User: The target is a DUF1566 domain-containing protein from an unclassified Sulfurovum.

Target sequence: MKKIVLVPLSLFFFTVFANGEWLNPSEQICTQNYGKVTEAGCKSNWYSAKKICSASDARLPSMDEFKELISSCGGNAKSFKSNKNNAQYQSCYKEKSLHALGDYWSETFYSVRLASPWIVNLESGYKNDYANGSSNYVTCVR

Starting minibinder sequence: MRRRRRRIYSMEELEELVDEELEEVEEEELQSLYEFVMDAIEEQAKKKGMSADELNKLQSEQKKKIIKRFVEIHQ

Backbone model:
């Protein structure tokens, strides 16, 4: 038996990983959904961030999607110090219009019991769990 | 949630509803309860013309109360 049958599985798996398109919400959608427009983008609490992305026909990124972005850009999702000094990574993630020097909301909860979603700092490429009551940047995936 | 009807709740009415729901809600239902409460607060904010900063403060305060109450009831 030839192993040509395994090729369709690889293509399906690759398609799943390439499925996300990153977009920043418009200023109109941001303000209409209780966000605050800053020079670096839209900021809001997590509940408003969900509505902002939904109104953009999108959703908040998962932590897996953030990790895939970091890895696909040549970063290391486990070692934040190396990402800051990695010129390939720094150039790559900025091309995706993700240029705020702060934390971004994810859809992934650290703890449902504490209502605490993960947040991600893209400059360093690490995650953070200070979600409770905060205002963070909003980017969306579709 | 048993109630799907859209309605403007006063903060006092909302807190009473949440107290009642928290005694029966399971951990899996907490996300839906948070979202219901935050949506209800947003409807109040629209009616009163609240700023985004005022809404964020109010939602943060209610989230903290719900978390504390849930832990107290289920611990």
């Amino acid at each position: 038996m030839k192993k040509i049958v395994l090729v369709p599985l690889s293509l399906f798996f690759f398609t799943v990983f390439a499925n996300g398109e990153w977009l920043n919400p418009s200023e109109q959608i941001c303000t209409q959904n209780y966000g605050k427009v800053t020079e670096a983008g839209c900021k809001s609490n997590w509940y408003s961030a969900k509505k902002i992305c939904s109104a953009s026909d999108a959703r908040l990124p998962s932590m897996d999607e953030f990790k895939e972005l970091i890895s696909s850009c040549g970063g290391n999702a486990k070692s934040f110090k190396s990402n800051k000094n990695n010129a390939q990574y720094q150039s790559c993630y900025k091309e995706k219009s993700l240029h705020a020097l702060g934390d971004y909301w994810s859809e992934t909860f650290y703890s449902v019991r504490l209502a605490s979603p993960w947040i991600v700092n893209l400059e360093s490429g690490y995650k953070n769990d200070y979600a409770n009551g905060s205002s963070n940047y909003v980017t969306c995936v579709r | 949630m048993r109630r799907r009807r859209r309605r403007i709740y006063s903060m006092e009415e909302l807190e009473e509803l949440v107290d009642e729901e928290l005694e029966e809600v399971e951990e899996e239902e907490l996300q839906s309860l948070y979202e219901f409460v935050m949506d209800a607060i947003e409807e109040q904010a629209k009616k009163k013309g609240m700023s985004a900063d005022e809404l964020n403060k109010l939602q943060s305060e209610q989230k903290k109360k719900i978390i504390k109450r849930f832990v107290e009831i289920h611990q």

All structures and changes in binding discussed here are computed, not measured.

The first step is Met38Ile/Glu42Asp, in the binder's second helix. Met38 rests against the target's Tyr47, while Glu42 touches target Tyr34 and forms a salt bridge with target Lys51. What happens?

Advisor: Predicted affinity falls sharply, and the variant has no reliable placement on the target. Both new side chains have less reach, so they may fall short of their partners, though either swap could be responsible. The starting design remains the template.

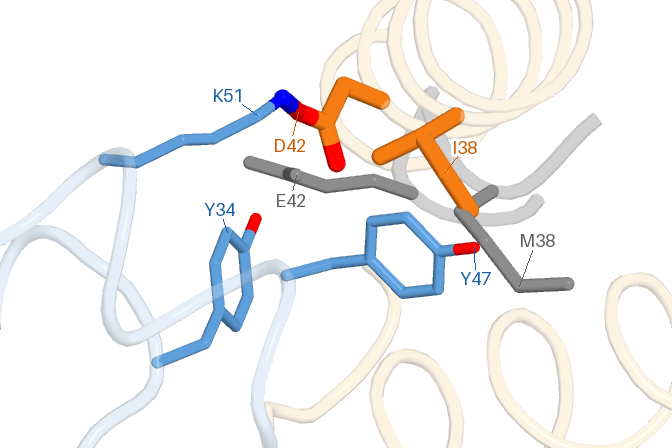
Met38Ile/Glu42Asp beside target Tyr34, Tyr47 and Lys51, with old side chains gray, new ones orange and target residues blue. Only one of the repeated predictions is pictured each time, with dashes for its possible hydrogen bonds; the text counts only contacts that most of the models share.

User: What about Leu55Asp/Lys64Leu, in the third helix? Leu55 lies against the target's Tyr34, and Lys64 only grazes its Asn132.

Advisor: This pair is predicted to weaken binding greatly, leaving the binder's position uncertain. A plausible cause is that charged aspartate makes a poor substitute for leucine against an aromatic ring, but Lys64Leu may contribute.

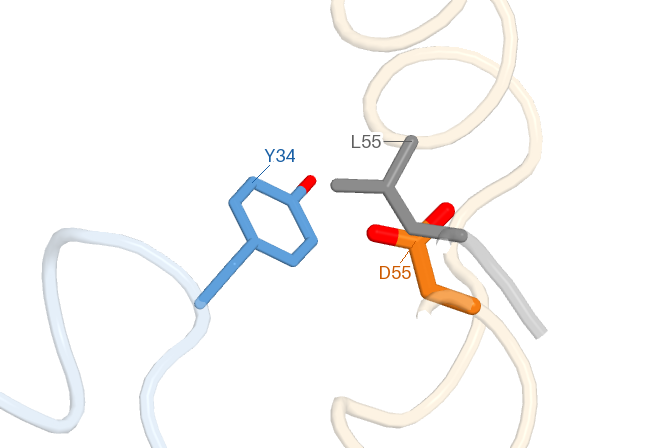
Leu55Asp near target Tyr34, with the variant overlaid on the template's pose.

User: Next is Glu27Arg/Lys46Arg, in the second helix. Glu27 touches the target's Arg113. Lys46 leans on target Tyr34 and hydrogen-bonds to it through its own backbone.

Advisor: Predicted affinity drops steeply, and no dependable complex emerges. Glu27Arg puts a positive charge beside the target's Arg113, so repulsion is a likely explanation. Lys46Arg preserves the charge, and this step cannot show its separate effect.

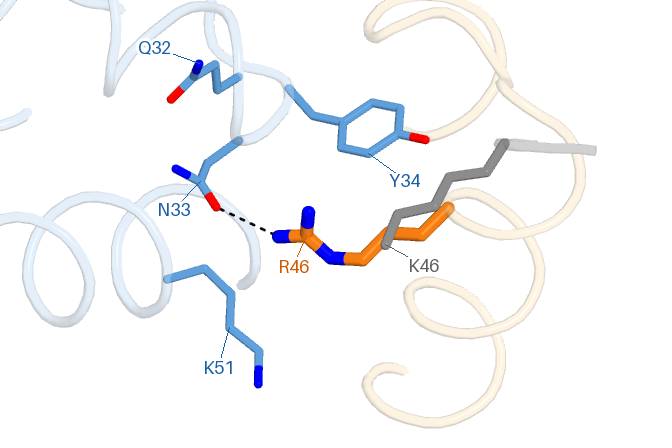
Lys46Arg with target Gln32, Asn33, Tyr34 and Lys51.

User: And Met50Asn/Ala52Val? Met50, in the loop between the second and third helices, brushes the target's Tyr34. Ala52, in the third helix, sits against that same residue.

Advisor: These swaps are predicted to impair binding. Asn50 still only skims target Tyr34, while Val52 touches both it and target Lys36. Farther away, binder Glu27 loses contact with target Arg113. The larger valine may nudge the binder out of position, but the contacts do not settle the cause.

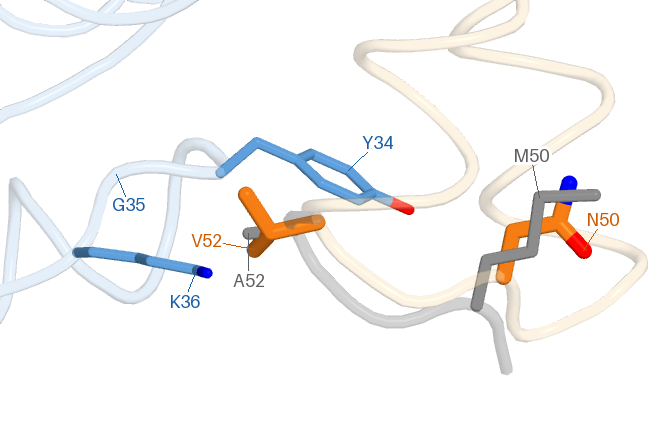
Met50Asn/Ala52Val next to target Tyr34, Gly35 and Lys36.

User: How does Gln59Thr/Val71Ala fare? Both are in the third helix, where Gln59 hydrogen-bonds to the target's Asn45 and Val71 has no lasting contact with the target.

Advisor: It is predicted to weaken binding severely, with no trustworthy binding arrangement. Threonine is polar but probably too short to reach target Asn45 as glutamine does. Val71Ala removes no steady contact, which makes it the less obvious suspect.

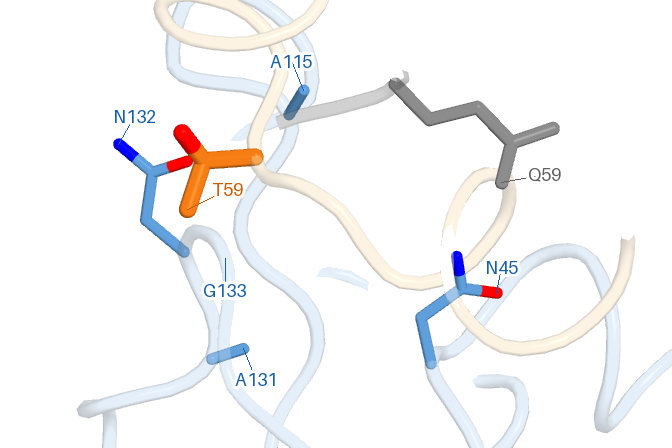
Gln59Thr near target Asn45, Ala115 and Asn132, with the variant superimposed on the template's pose.

User: Take Tyr34Trp/Gln59Leu. The binder's own Tyr34, in the second helix, touches target Ala115 and hydrogen-bonds to the backbone of target Arg113. Gln59 has its bond to target Asn45.

Advisor: Predicted affinity falls a long way, and the binder cannot be placed with confidence. Tryptophan is bulkier than tyrosine and lacks its hydroxyl, while leucine has no polar group, so each swap could cost a hydrogen bond.

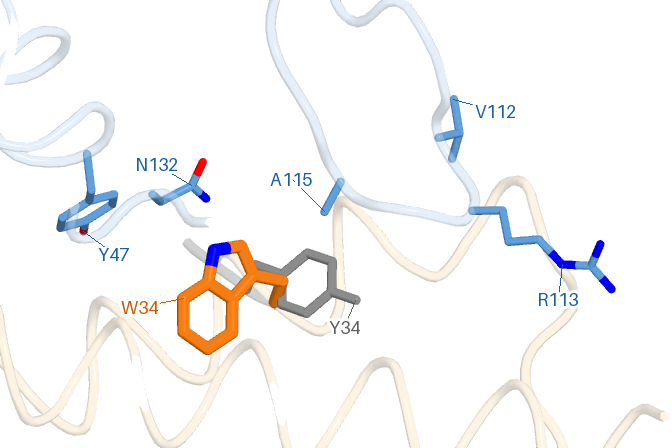
Tyr34Trp among target Tyr47, Val112, Arg113 and Ala115.

User: What does Ala52Ile/Asn56Ser do? Ala52 contacts the target's Tyr34, and Asn56, a helical turn away, hydrogen-bonds to target Asn45.

Advisor: It is predicted to impair binding heavily, and the docking is unresolved. Isoleucine may crowd the space that alanine fills, as valine may have done, and serine may not reach target Asn45.

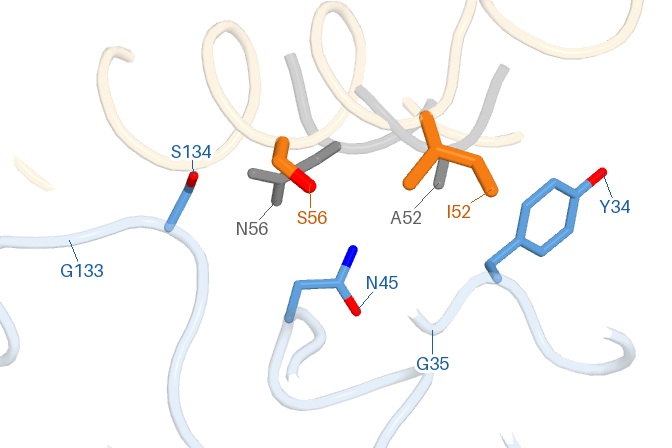
Ala52Ile/Asn56Ser with target Tyr34, Asn45 and Gly133.

User: Now Leu30Gln/Gln59Leu. Leu30, in the second helix, lightly touches the target's Val112 and Arg113, and Gln59 bonds to its Asn45.

Advisor: Predicted affinity plunges, with no credible pose. Every variant so far that replaces Gln59 has fared this way, suggesting that its hydrogen bond matters. Each carries another swap, however, and here a polar glutamine may also suit position 30 less well than leucine.

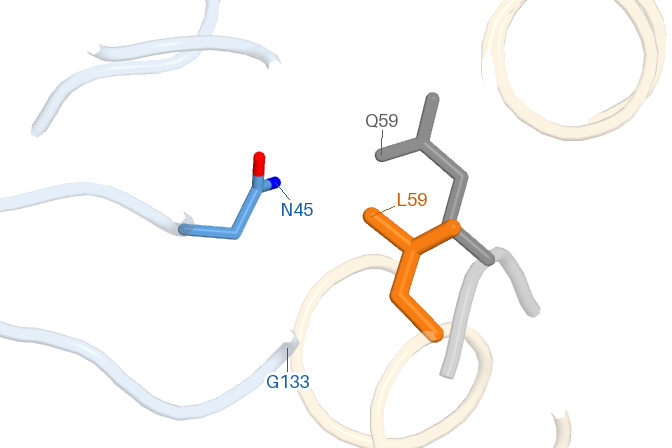
Gln59Leu beside target Asn45 and Gly133.

User: What about Gln31Leu/Val71Asp? Gln31, in the second helix, lies against the target's Phe109, while Val71 makes no steady contact.

Advisor: The pair is predicted to improve binding and becomes the template. Leu31 keeps the contact with target Phe109, and Asp71 forms a new salt bridge with target Arg113. Leucine probably suits the aromatic ring better than an amide does, and aspartate complements the arginine's charge. Either or both could supply the gain.

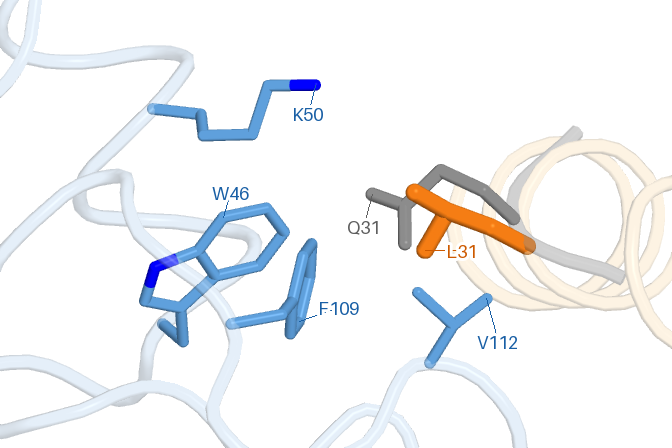
Gln31Leu with target Trp46, Lys50, Phe109 and Val112.

User: On that template, consider Glu35Tyr/Asn56Met. Glu35, in the second helix, forms a salt bridge with target Lys50. Asn56 now touches and hydrogen-bonds to both target Asn45 and Gly133, the latter through the glycine's backbone.

Advisor: These swaps are predicted to weaken binding drastically, and no clear bound position remains. Tyrosine lacks the charge for the salt bridge, and methionine cannot reproduce asparagine's hydrogen bonds, so the loss could come from either helix.

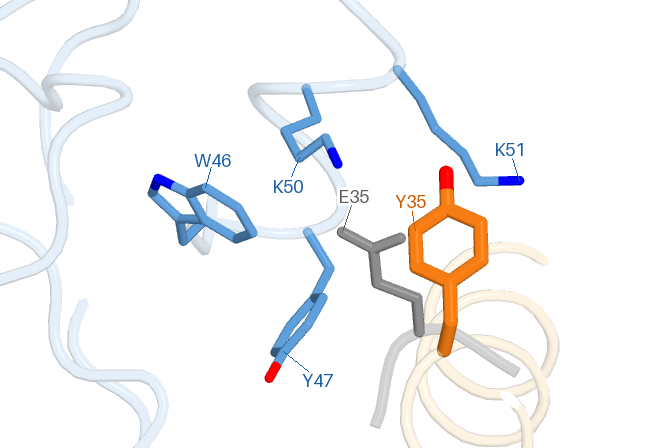
Glu35Tyr near target Tyr47, Lys50 and Lys51, with the variant laid over the template's pose.

User: And Leu31Arg/Gln59Glu? Leu31 rests on the target's Phe109, and Gln59 still bonds to its Asn45.

Advisor: Predicted affinity falls markedly, leaving the shape of the complex in doubt. Arginine brings charge to a nonpolar contact, close to target Lys50. Glutamate keeps glutamine's shape but cannot donate a hydrogen bond from its side chain, which target Asn45 may require.

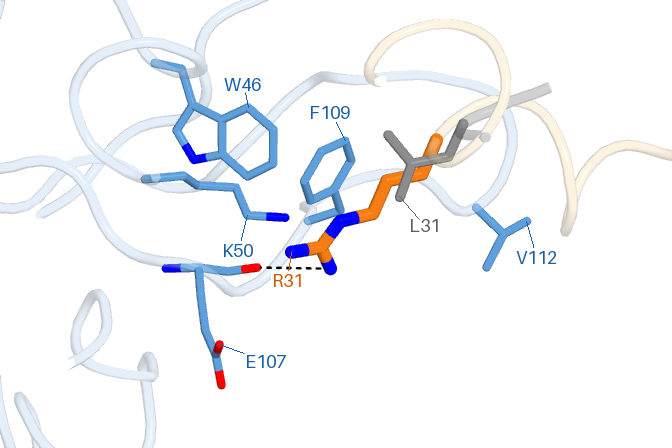
Leu31Arg with target Lys50, Glu107, Phe109 and Val112.

User: Next comes Tyr34Phe/Met38Phe. Binder Tyr34 touches target Tyr47 and Ala115 and bonds to the backbone of target Arg113. Met38 also meets target Tyr47.

Advisor: This step is predicted to impair binding. Phe34 retains only the Ala115 contact, while Phe38 stays against Tyr47. Binder Leu31 gains a contact with target Trp46 and binder Asp39 a hydrogen bond to target Tyr47, but binder Phe70 comes away from target Arg113. The missing hydroxyl may loosen the hold around that arginine, although the bulkier Phe38 could also shift the helix.

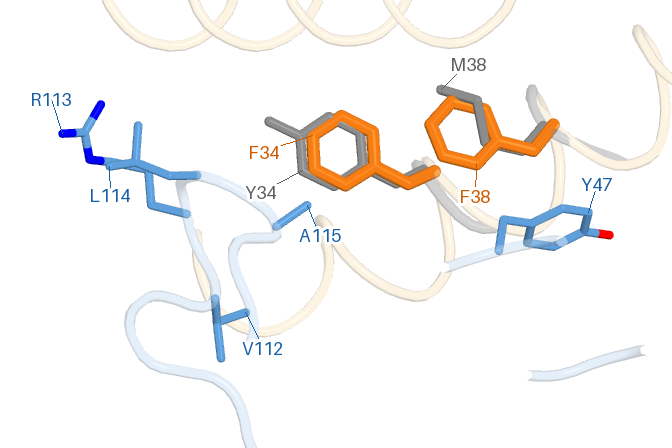
Tyr34Phe/Met38Phe beside target Tyr47, Arg113 and Ala115.

User: What happens with Asn56Gln/Asp71Val? Asn56 bonds to target Asn45 and the Gly133 backbone, and Asp71 pairs with target Arg113.

Advisor: Predicted affinity falls substantially. Gln56 still touches Asn45 but trades those bonds for one to the backbone of target Tyr34. Val71 hardly reaches Arg113, and binder Leu30 and Tyr34 lose their hold on it too. Binder Ser60 also loses a backbone hydrogen bond to target Asn132. The longer amide and the missing salt bridge may together unseat the binder.

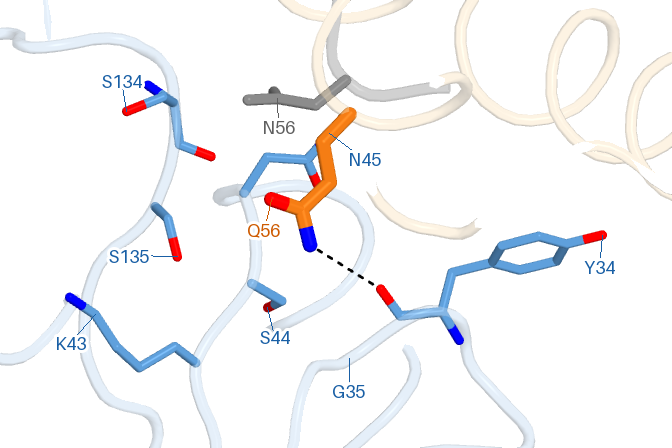
Asn56Gln with target Tyr34, Asn45 and Ser134.

User: How about Leu30Phe/Glu42Asp? In this template Leu30 presses against target Arg113, while Glu42 touches target Tyr34 and pairs with target Lys51.

Advisor: It is predicted to weaken binding greatly, and the binder finds no convincing position. Both variants containing Glu42Asp behave this way, hinting that negative charge is not enough without glutamate's length. Phenylalanine might also be too large for position 30.

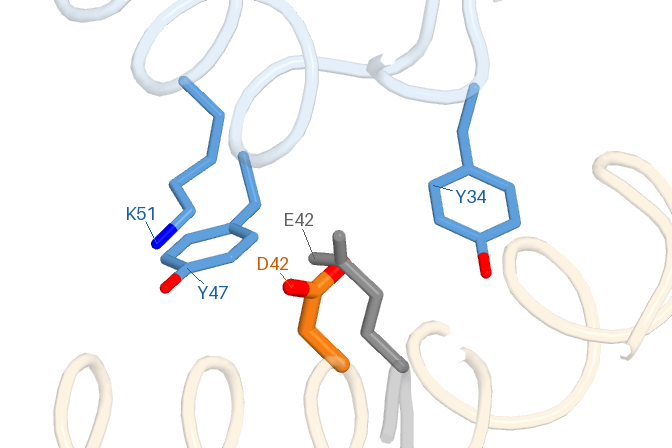
Glu42Asp near target Tyr34, Tyr47 and Lys51.

User: Then Lys46Arg/Ile67Val. Lys46 has its contact and backbone hydrogen bond with target Tyr34. Ile67, in the third helix, lies against target Leu114.

Advisor: Predicted affinity rises, and this variant becomes the template. Arg46 keeps both interactions with target Tyr34 and adds a hydrogen bond to the backbone of target Gln32. Val67 still meets Leu114, and binder Lys63 gains a contact with target Asn132. Arginine's longer reach may help, as may a closer fit around the smaller valine. Since Arg46 is tolerated here, Glu27Arg looks the likelier cause of the earlier loss.

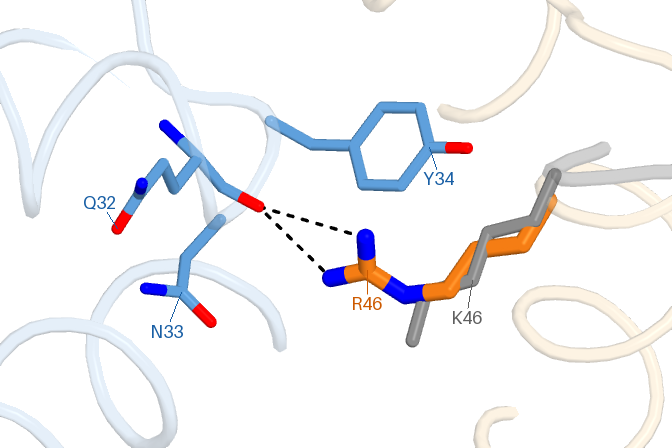
Lys46Arg beside target Gln32, Asn33 and Tyr34.

User: From there, what does Asn56Asp/Ser60Lys do? Asn56 touches and bonds to target Asn45 and also bonds to the Gly133 backbone. Ser60, in the same helix, only skims target Asn132 and Gly133.

Advisor: The swaps are predicted to impair binding. Asp56 keeps the bond to Asn45 but not to Gly133. Lys60 settles against Gly133, while binder Lys63 and Lys64 lose contact with Asn132. Aspartate lacks asparagine's amide hydrogens, which the glycine's backbone oxygen may need.

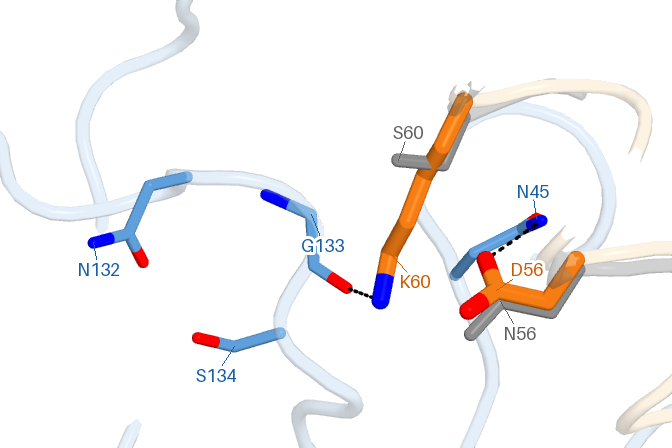
Asn56Asp/Ser60Lys with target Asn45, Asn132 and Gly133.

User: And Asn56Asp/Lys63Leu? Asn56 has those same partners, and Lys63, in the third helix, touches target Ala115 and Asn132.

Advisor: Predicted affinity falls. Leu63 preserves both contacts and Asp56 holds on to Asn45, but the Gly133 bond is again missing. Binder Tyr34 gains a contact and a backbone-directed hydrogen bond with target Val112, whereas binder Leu30 leaves target Arg113 and binder Lys64 leaves target Asn132. The recurring Asn56Asp is the likelier cause.

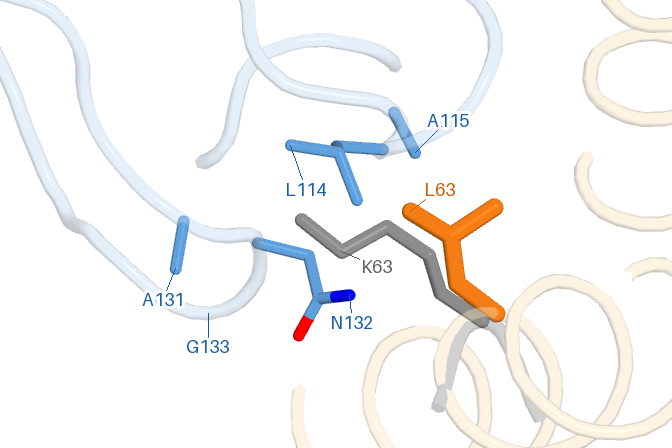
Lys63Leu among target Leu114, Ala115 and Asn132.

User: What about Arg5Lys/Asn56Asp? Arg5, in a loop near the binder's N-terminus, has no steady target contact, and Asn56 links target Asn45 and Gly133.

Advisor: This too is predicted to weaken binding. Lys5 makes no steady contact either. Asp56 bonds to Asn45 but not Gly133, and binder Lys63 and Lys64 slip off Asn132. With so mild a partner swap, this is the clearest sign that position 56 needs asparagine's ability to donate a hydrogen bond.

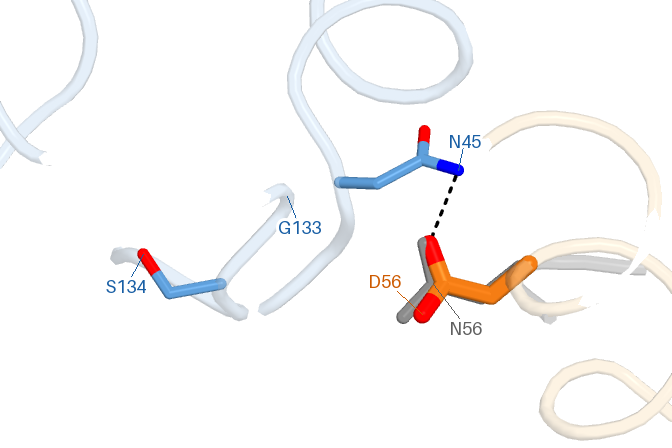
Asn56Asp near target Asn45, Gly133 and Ser134.

User: Which design comes out best, and what does this target want from a binder?

Advisor: The best carries Gln31Leu/Lys46Arg/Ile67Val/Val71Asp. Its predicted affinity is far above the starting design's, and its interface is modelled with confidence.

Final sequence: MRRRRRRIYSMEELEELVDEELEEVEEEELLSLYEFVMDAIEEQARKKGMSADELNKLQSEQKKKIVKRFDEIHQ

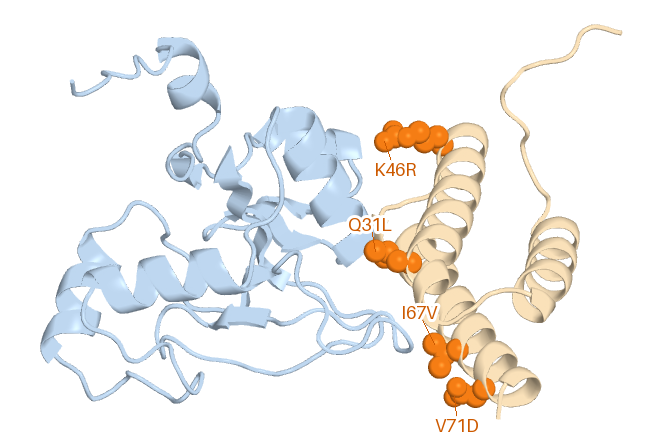
The final complex, with the target pale blue, the binder pale orange and side chains that differ from the start as orange spheres.

The predictions favor an interface built on the binder's second and third helices, though paired swaps leave most individual contributions inferred. Around target Arg113, they favor acidic Glu27 and Asp71, nonpolar Leu30 and Phe70, and a tyrosine at binder position 34 to bond with the backbone. Binder Leu31, Met38 and Val67 supply hydrophobic contacts with target Phe109, Tyr47 and Leu114, respectively.

Target Lys50, Lys51 and Lys36 are matched by the binder's acidic Glu35, Asp39, Glu42 and Asp53. Target Tyr34 is best served by a small Ala52, a nonpolar Leu55 and Arg46, which also reaches the target's Gln32 backbone. At target Asn45, the preference is for amides of just the right length, Asn56 and Gln59, with Asn56 also bonding to target Gly133.

The predictions argue against replacing either amide, shortening Glu42, enlarging Ala52, removing the hydroxyl of binder Tyr34, or putting charge at positions 31 and 55 or a positive residue at 27.